# Substitutions in an antibody Fv against a helix-turn-helix regulator

The target was a helix-turn-helix transcriptional regulator from Enterobacterales, possibly a single domain of it.

Target sequence: MNTTFPLNDDFKPIPINGYLSKNDLCNFFRISRSTLNRWIRNGDIPGPEFIGRIEVGWKPEFLKVSRT

Starting Fv, with heavy (HC) and light (LC) chains each numbered sequentially: VH: QVQLVQSGAEVKKPGASVKVSCKASGYTFTFALLHWVRQAPGQGLEWMGETVLKIGHTTYNEKFKGKATMTRDTSTSTAYMELSSLRSEDTAVYYCTINFLLEPGLGYWGQGTLVTVSS VL: DIVMTQTPLSLSVTPGQPASISCRSSQSLLRSDGNTYLEWYLQKPGQSPKLLIYKVSNRASGVPDRFSGSGSGTGFTLKISRVEAEDVGVYYCFQSSFDPLTFGGGTKLEIK

Predicted complex (target, then binder):
Amino acid sequence: MNTTFPLNDDFKPIPINGYLSKNDLCNFFRISRSTLNRWIRNGDIPGPEFIGRIEVGWKPEFLKVSRT
Amino acid sequence: QVQLVQSGAEVKKPGASVKVSCKASGYTFTFALLHWVRQAPGQGLEWMGETVLKIGHTTYNEKFKGKATMTRDTSTSTAYMELSSLRSEDTAVYYCTINFLLEPGLGYWGQGTLVTVSS
Amino acid sequence: DIVMTQTPLSLSVTPGQPASISCRSSQSLLRSDGNTYLEWYLQKPGQSPKLLIYKVSNRASGVPDRFSGSGSGTGFTLKISRVEAEDVGVYYCFQSSFDPLTFGGGTKLEIK
Repeated sequence: MNTTFPLNDDFKPIPINGYLSKNDLCNFFRISRSTLNRWIRNGDIPGPEFIGRIEVGWKPEFLKVSRT
Repeated sequence: QVQLVQSGAEVKKPGASVKVSCKASGYTFTFALLHWVRQAPGQGLEWMGETVLKIGHTTYNEKFKGKATMTRDTSTSTAYMELSSLRSEDTAVYYCTINFLLEPGLGYWGQGTLVTVSS
Repeated sequence: DIVMTQTPLSLSVTPGQPASISCRSSQSLLRSDGNTYLEWYLQKPGQSPKLLIYKVSNRASGVPDRFSGSGSGTGFTLKISRVEAEDVGVYYCFQSSFDPLTFGGGTKLEIK
């Protein structure tokens, strides 16, 4: 059981229906959280969206396939 | 429709190298994972590694580090796998296959590329 | 590496009869996200593999409902309720829960 509130840089986002979390991306790419954070810092992928100061994650359409 | 078209069959001598290509089409953008899978004649399937096509990040099966080099060209939506120092046991069909976050599983497969290594 | 063991190695089935293929992993395939990334593929003679089942029990698009998957932890089963001639080929289980991703050794299905 977590007995303390998370630190700011460890703040767990509040899930929003239809948004993907950092964990979702780490699972898909099979990478560590630190690797994902490095990709975000380097601009390799866009950072998560925010609602106010709350991190909500990524919209799935960034990962959609457009069929022609 | 998503399509994966691979380069043609290759016949090589031991010690040579070969570069197999896999052109992906039928989508405009995604953080897709492209995998390479091999199948030696009469044998089962073996996962070799994967590349995040947008970024170029590759995760190798340790068995194939040093043997295989996986790259891609984002401008042509083409993935490549180069096999070096070919030996007779590298004779196999090599498949590319792709999956997307919201479509679990390896749902899209290339036709396979036979690489034959003979002395 | 996670070893995926399939049984039987081959089976010969009268058309219309059921078939069952077992896959066992050397360790649990359950990930911390609560999902088990166990998949089944059919490779028909001369063709590329085709996805049948993902996440243990979900049929891929276009796969007939006579195919079903089940299991948890280390033990998994693919069932074909009524085998048809088009079902011949080699069936592979596959885990994508942990690196390196690994296939089972295959189960050949034939019509007797």

All structures and binding effects were computed rather than measured, and could be mistaken.

## 1. HC L33F + HC E103Y + LC D99N

The predicted grip of this variant on the target tightened. The starting design had no reliable pose, but now HC Phe33 (CDR-H1) packed on target Phe29, and HC Tyr103 (CDR-H3) on target Pro6, Phe11 and Pro13. LC Asn99 (CDR-L3) lay against target Arg30, hydrogen-bonding to its side chain and backbone. Aromatic rings plausibly suited the nonpolar patches, although no substitution could be credited alone. This design became the parent.

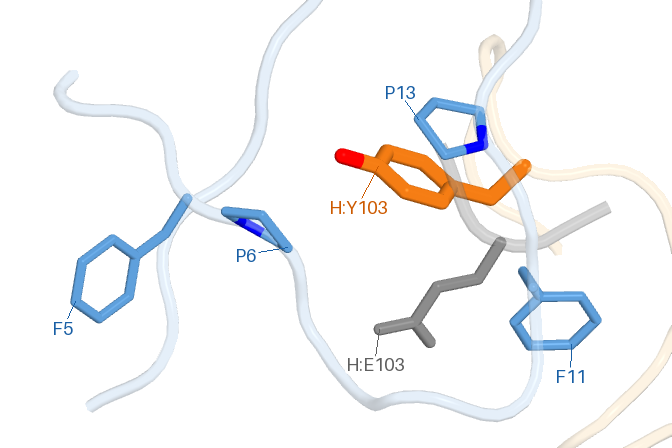
HC E103Y near target Phe5, Pro6, Phe11 and Pro13, with the old binder overlaid on the new pose (old side chain gray, new orange, target blue). Each close-up shows one of several predicted models, with close polar atoms joined by dashes; only those that persist from model to model count as bonds in the text.

## 2. HC L101P

The L101P variant was predicted to bind far less strongly than the parent. HC Leu101 (CDR-H3) had packed on target Phe28, Phe29 and Leu63; with proline, no dependable pose emerged. Proline restricts the backbone, which this parent may have accommodated poorly.

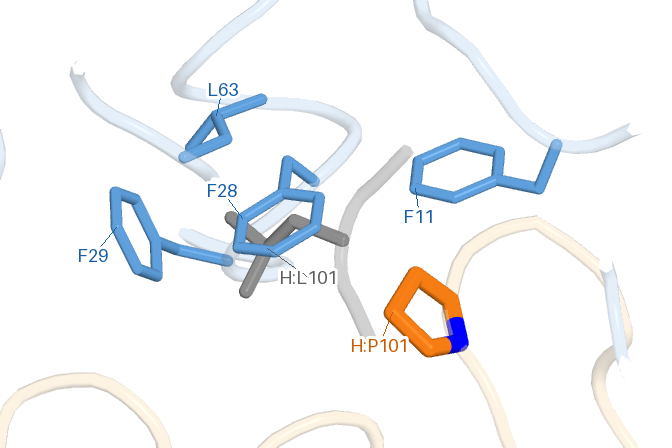
HC L101P with target Phe11, Phe28, Phe29 and Leu63.

## 3. HC G105P

Modelling of G105P indicated greatly impaired binding. HC Gly105 (CDR-H3) had only grazed target Phe11, so lost contact hardly explained why the variant could not be placed confidently. The loop may have needed glycine's conformational freedom.

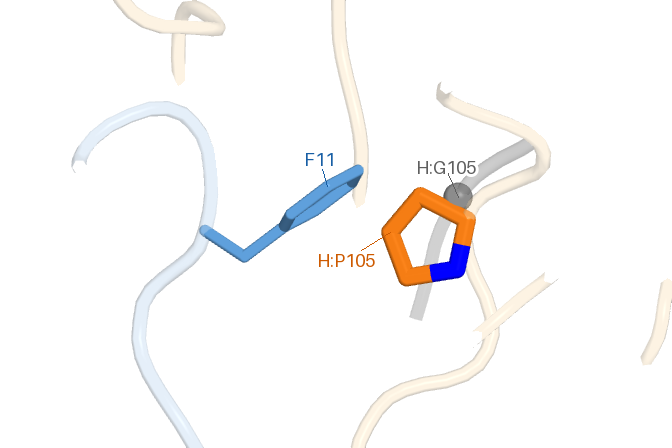
HC G105P near target Phe11, overlaid on the parent's pose.

## 4. HC Y103L + HC P104L + LC D33E

This variant's predicted affinity sank far below the parent's, and its pose was uncertain. HC Tyr103 had covered target Pro6, Phe11 and Pro13, and HC Pro104 had packed on target Ile14. LC Asp33 (CDR-L1) had hydrogen-bonded to target Asn27. The leucines kept nonpolar character but not ring shape, while glutamate lengthened a polar side chain; any of these could have mattered.

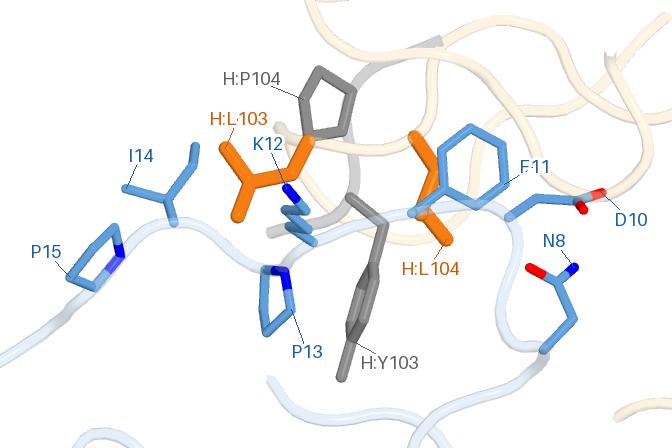
HC Y103L + HC P104L near target Phe11, Pro13 and Ile14, overlaid on the parent's pose.

## 5. HC V52I

The modelled grip of the V52I variant loosened sharply. HC Val52 (CDR-H2) had packed on target Phe29, whereas isoleucine gave no reliable pose. Since only one methylene group was added, space here was probably tight.

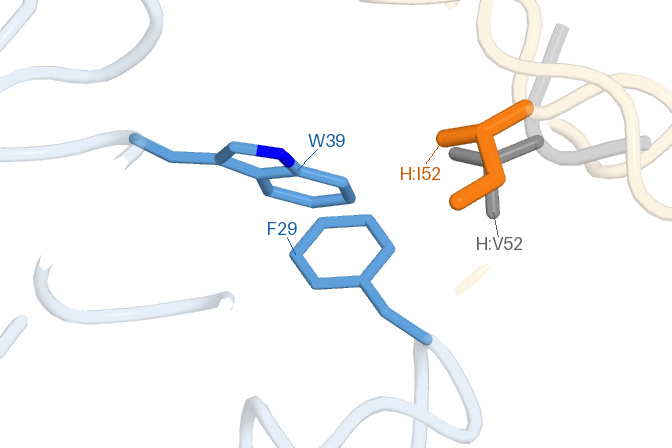
HC V52I with target Phe29 and Trp39.

## 6. HC Y108T + LC S97D

This variant was expected to bind much less strongly, and it lacked a credible pose. HC Tyr108 (CDR-H3) had packed on and hydrogen-bonded to target Asn8, which the shorter threonine might not reach. LC Ser97 (CDR-L3) had brushed target Arg30, but placing an acid near that arginine did not rescue the pair.

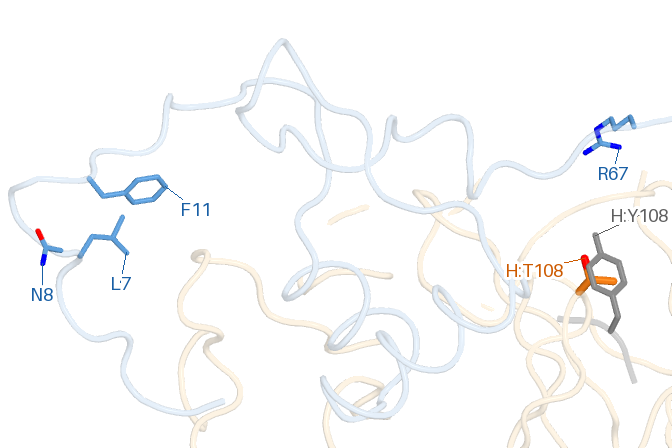
HC Y108T with target Leu7, Asn8, Phe11 and Arg67.

## 7. HC K54L + HC Y103Q + LC S96N

The computed result was severely impaired binding, with no settled pose. HC Lys54 (CDR-H2) had made no steady target contact, and LC Ser96 (CDR-L3) had only skimmed target Arg30. Losing the HC Tyr103 ring from target Pro6, Phe11 and Pro13 was the likeliest cause, though it was not isolated.

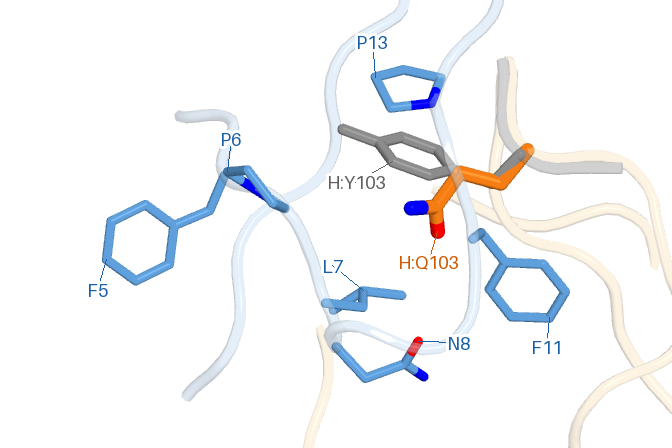
HC Y103Q near target Pro6, Phe11 and Pro13, overlaid on the parent's pose.

## 8. HC F33G + LC D33Y + LC S61N

Predicted affinity fell well below the parent's, and the variant could not be positioned reliably. Glycine removed the HC ring that had rested on target Phe29. Tyrosine put bulk where LC Asp33 had hydrogen-bonded to target Asn27, and asparagine replaced LC Ser61 (CDR-L2), which had lain against target Asp10. Their separate costs were unknown.

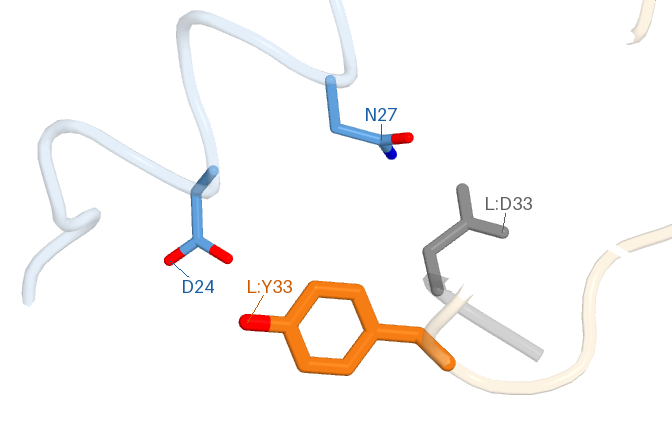
LC D33Y near target Asp24 and Asn27, overlaid on the parent's pose.

## 9. HC Y27I + HC P104E

The predicted grip of this variant loosened. HC Tyr27 (CDR-H1) had lightly touched target Leu7 and Val65 through Thr68; isoleucine reached only the last three residues. HC Glu104 lost proline's packing on target Ile14. The pose shifted, costing HC Leu102 its backbone hydrogen bond with target Ile14 and its packing on target Ile16, while HC Tyr103 left target Phe11. Proline may have held the loop in shape for these contacts.

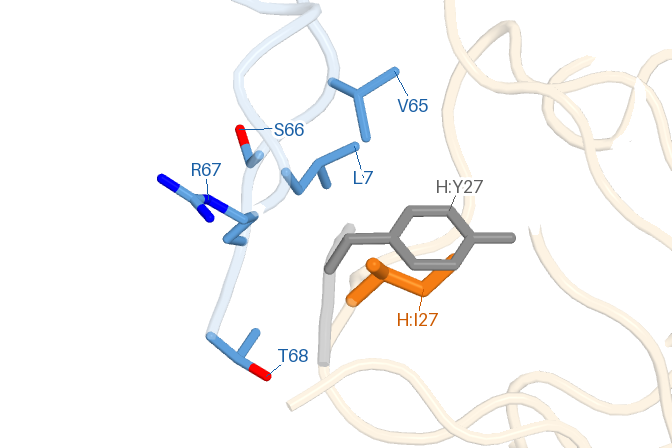
HC Y27I with target Leu7, Val65, Ser66, Arg67 and Thr68.

## 10. HC F29L + LC D33N

This variant was predicted to bind more strongly. HC Phe29 (CDR-H1) had made no steady contact, whereas leucine grazed target Lys64, Val65 and Ser66. LC Asn33 only brushed target Asn27, giving up aspartate's hydrogen bond. Elsewhere, HC Thr28 gained packing on target Thr68, and HC Tyr103 on target Val65. Better seating against the target's C-terminal tail may have outweighed the lost bond. Both substitutions were carried into the new parent.

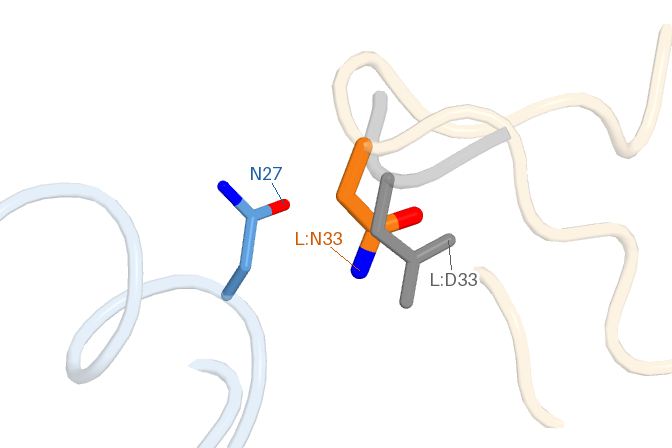
LC D33N with target Asn27.

## 11. HC G26A + HC H57A + LC S61N

Modelling indicated impaired binding. HC Gly26 (CDR-H1) had formed a backbone hydrogen bond with target Thr68, but alanine merely grazed target Arg67. HC Ala57 (CDR-H2) kept histidine's contact with target Trp39, and LC Asn61 lost serine's slight touch on target Pro6. In the shifted pose, HC Leu102 gained target Phe11 but lost its Ile14 hydrogen bond and Ile16 packing, and HC Tyr103 left target Pro13. As in design 9, the setback may have reflected displacement of CDR-H3.

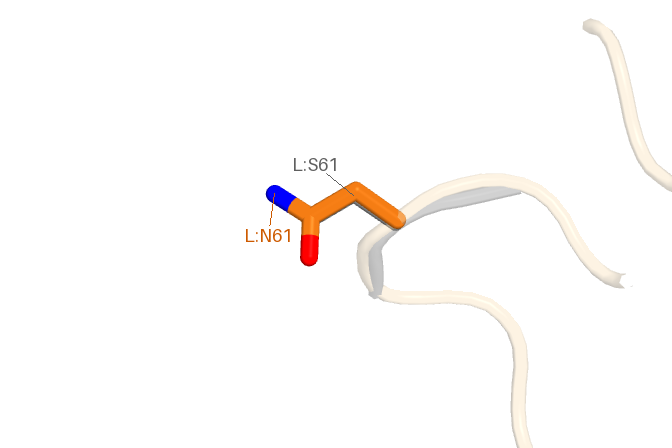
LC S61N, with the old binder overlaid on the new pose and no target residue close enough to draw.

## 12. HC F100I + HC Y103F

This variant's expected affinity dropped far below the parent's, leaving no trustworthy pose. In CDR-H3, HC Phe100 had packed on target Phe5 and Val65, and HC Tyr103 on those two plus Phe11 and Pro13. The pair removed a ring and a hydroxyl, and either loss could have mattered.

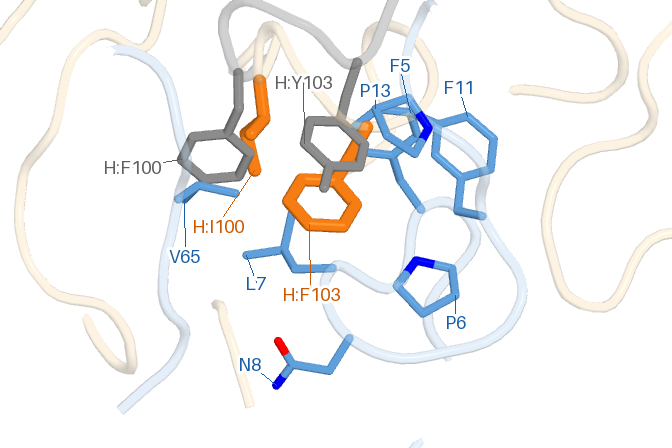
HC F100I + HC Y103F near target Phe5, Phe11, Pro13 and Val65, overlaid on the parent's pose.

## 13. HC H35S + LC N35W + LC L101D

The modelled grip weakened greatly, and the pose became uncertain. HC His35 (CDR-H1) had grazed target Arg30, LC Asn35 (CDR-L1) had grazed target Ile14, and LC Leu101 (CDR-L3) had packed on target Arg30. Tryptophan may have crowded the interface, or aspartate may have been a poor replacement for nonpolar packing despite its complementary charge.

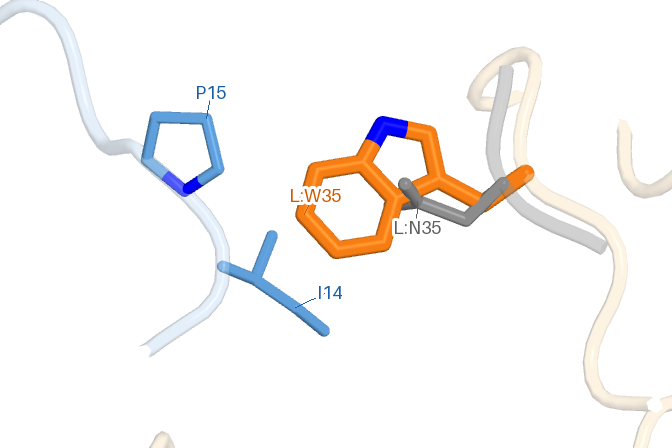
LC N35W near target Ile14 and Pro15, overlaid on the parent's pose.

## 14. HC F100V

The F100V variant was predicted to bind far less strongly. The parent's packing on target Phe5 and Val65 gave way to no dependable pose. Consistent with design 12, a smaller, β-branched side chain seemed unable to replace the aromatic ring.

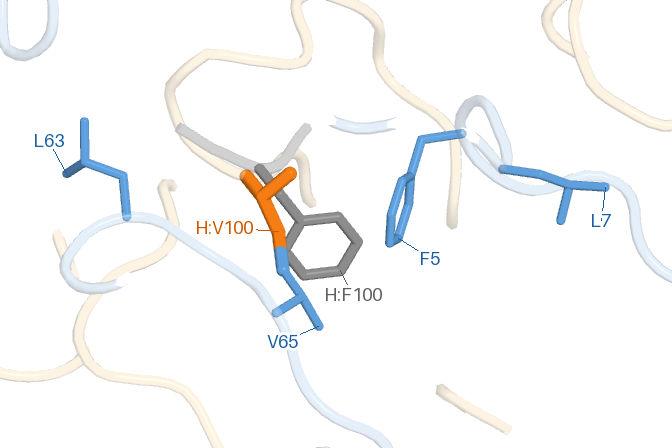
HC F100V with target Phe5, Leu7, Leu63 and Val65.

## 15. HC F33L + HC P104E + LC N99F

The calculation indicated greatly impaired binding. HC Leu33 still met target Phe29 and added Phe28, and HC Glu104 kept contact with target Ile14. LC Phe99 packed on target Arg30 but could not form asparagine's hydrogen bonds, one plausible cause. As the pose moved, HC Tyr27 gained target Val65 and HC Leu101 gained target Leu20. However, HC Thr28, Thr30 and Leu101 lost target Thr68, Val65 and Phe29, respectively.

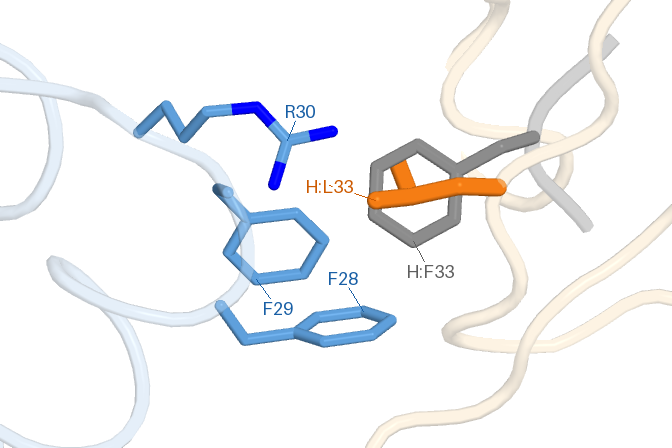
HC F33L with target Phe28, Phe29 and Arg30.

## 16. HC L101P

The L101P variant's predicted affinity rose above the parent's. Proline retained leucine's packing on target Phe28, Phe29 and Leu63. HC Tyr103 gained packing on target Lys64 and a hydrogen bond to the Val65 backbone, while LC Lys55 (CDR-L2) gained target Ile14. Proline may have fixed a favorable loop shape, and it was kept. The same substitution had fared badly in design 2, whose parent lacked only HC F29L + LC D33N, so its effect evidently depended on that background.

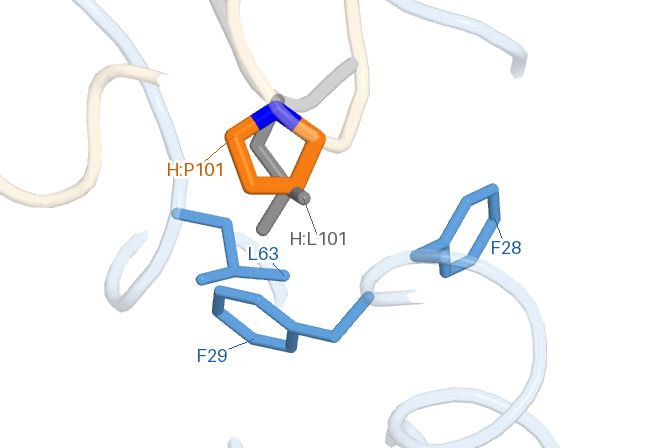
HC L101P with target Phe28, Phe29 and Leu63.

## Final design

Design 16 was the best overall, with a confidently modelled interface and far better predicted binding than the start. It carried HC F29L + HC L33F + HC L101P + HC E103Y + LC D33N + LC D99N.

Final sequence: VH: QVQLVQSGAEVKKPGASVKVSCKASGYTLTFAFLHWVRQAPGQGLEWMGETVLKIGHTTYNEKFKGKATMTRDTSTSTAYMELSSLRSEDTAVYYCTINFPLYPGLGYWGQGTLVTVSS VL: DIVMTQTPLSLSVTPGQPASISCRSSQSLLRSNGNTYLEWYLQKPGQSPKLLIYKVSNRASGVPDRFSGSGSGTGFTLKISRVEAEDVGVYYCFQSSFNPLTFGGGTKLEIK

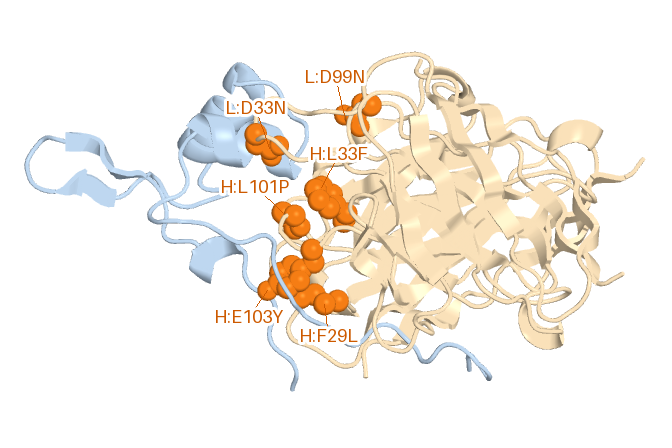
The final complex, with the target pale blue, the binder pale orange and side chains differing from the start as orange spheres.

## What the predictions favored

The predictions favored a largely nonpolar CDR-H3. HC Phe100 and Tyr103 set aromatic rings against target Phe11 and Val65, while HC Pro101 and Leu102 covered target Phe28 and Leu63. Target Ile14 took a backbone hydrogen bond from HC Leu102 and packing from HC Pro104. Proline at HC 101 helped only once HC Leu29 and LC Asn33 were present.

Target Phe29 was enclosed by aromatic HC Phe31 and Phe33, compact HC Val52, and HC Pro101. Polar partners served target Arg30, through a salt bridge with HC Glu50 and hydrogen bonds with LC Asn99, and target Asn27, through hydrogen bonds with LC Arg31 and Ser32.

The clearest changes to avoid, each tested alone, were isoleucine at HC 52, valine at HC 100 and proline at HC 105. Replacing HC Tyr103, HC Pro104, HC Phe33 or LC Asn99, or adding acids to CDR-L3, also accompanied weaker predicted binding, but these were tested only in combination.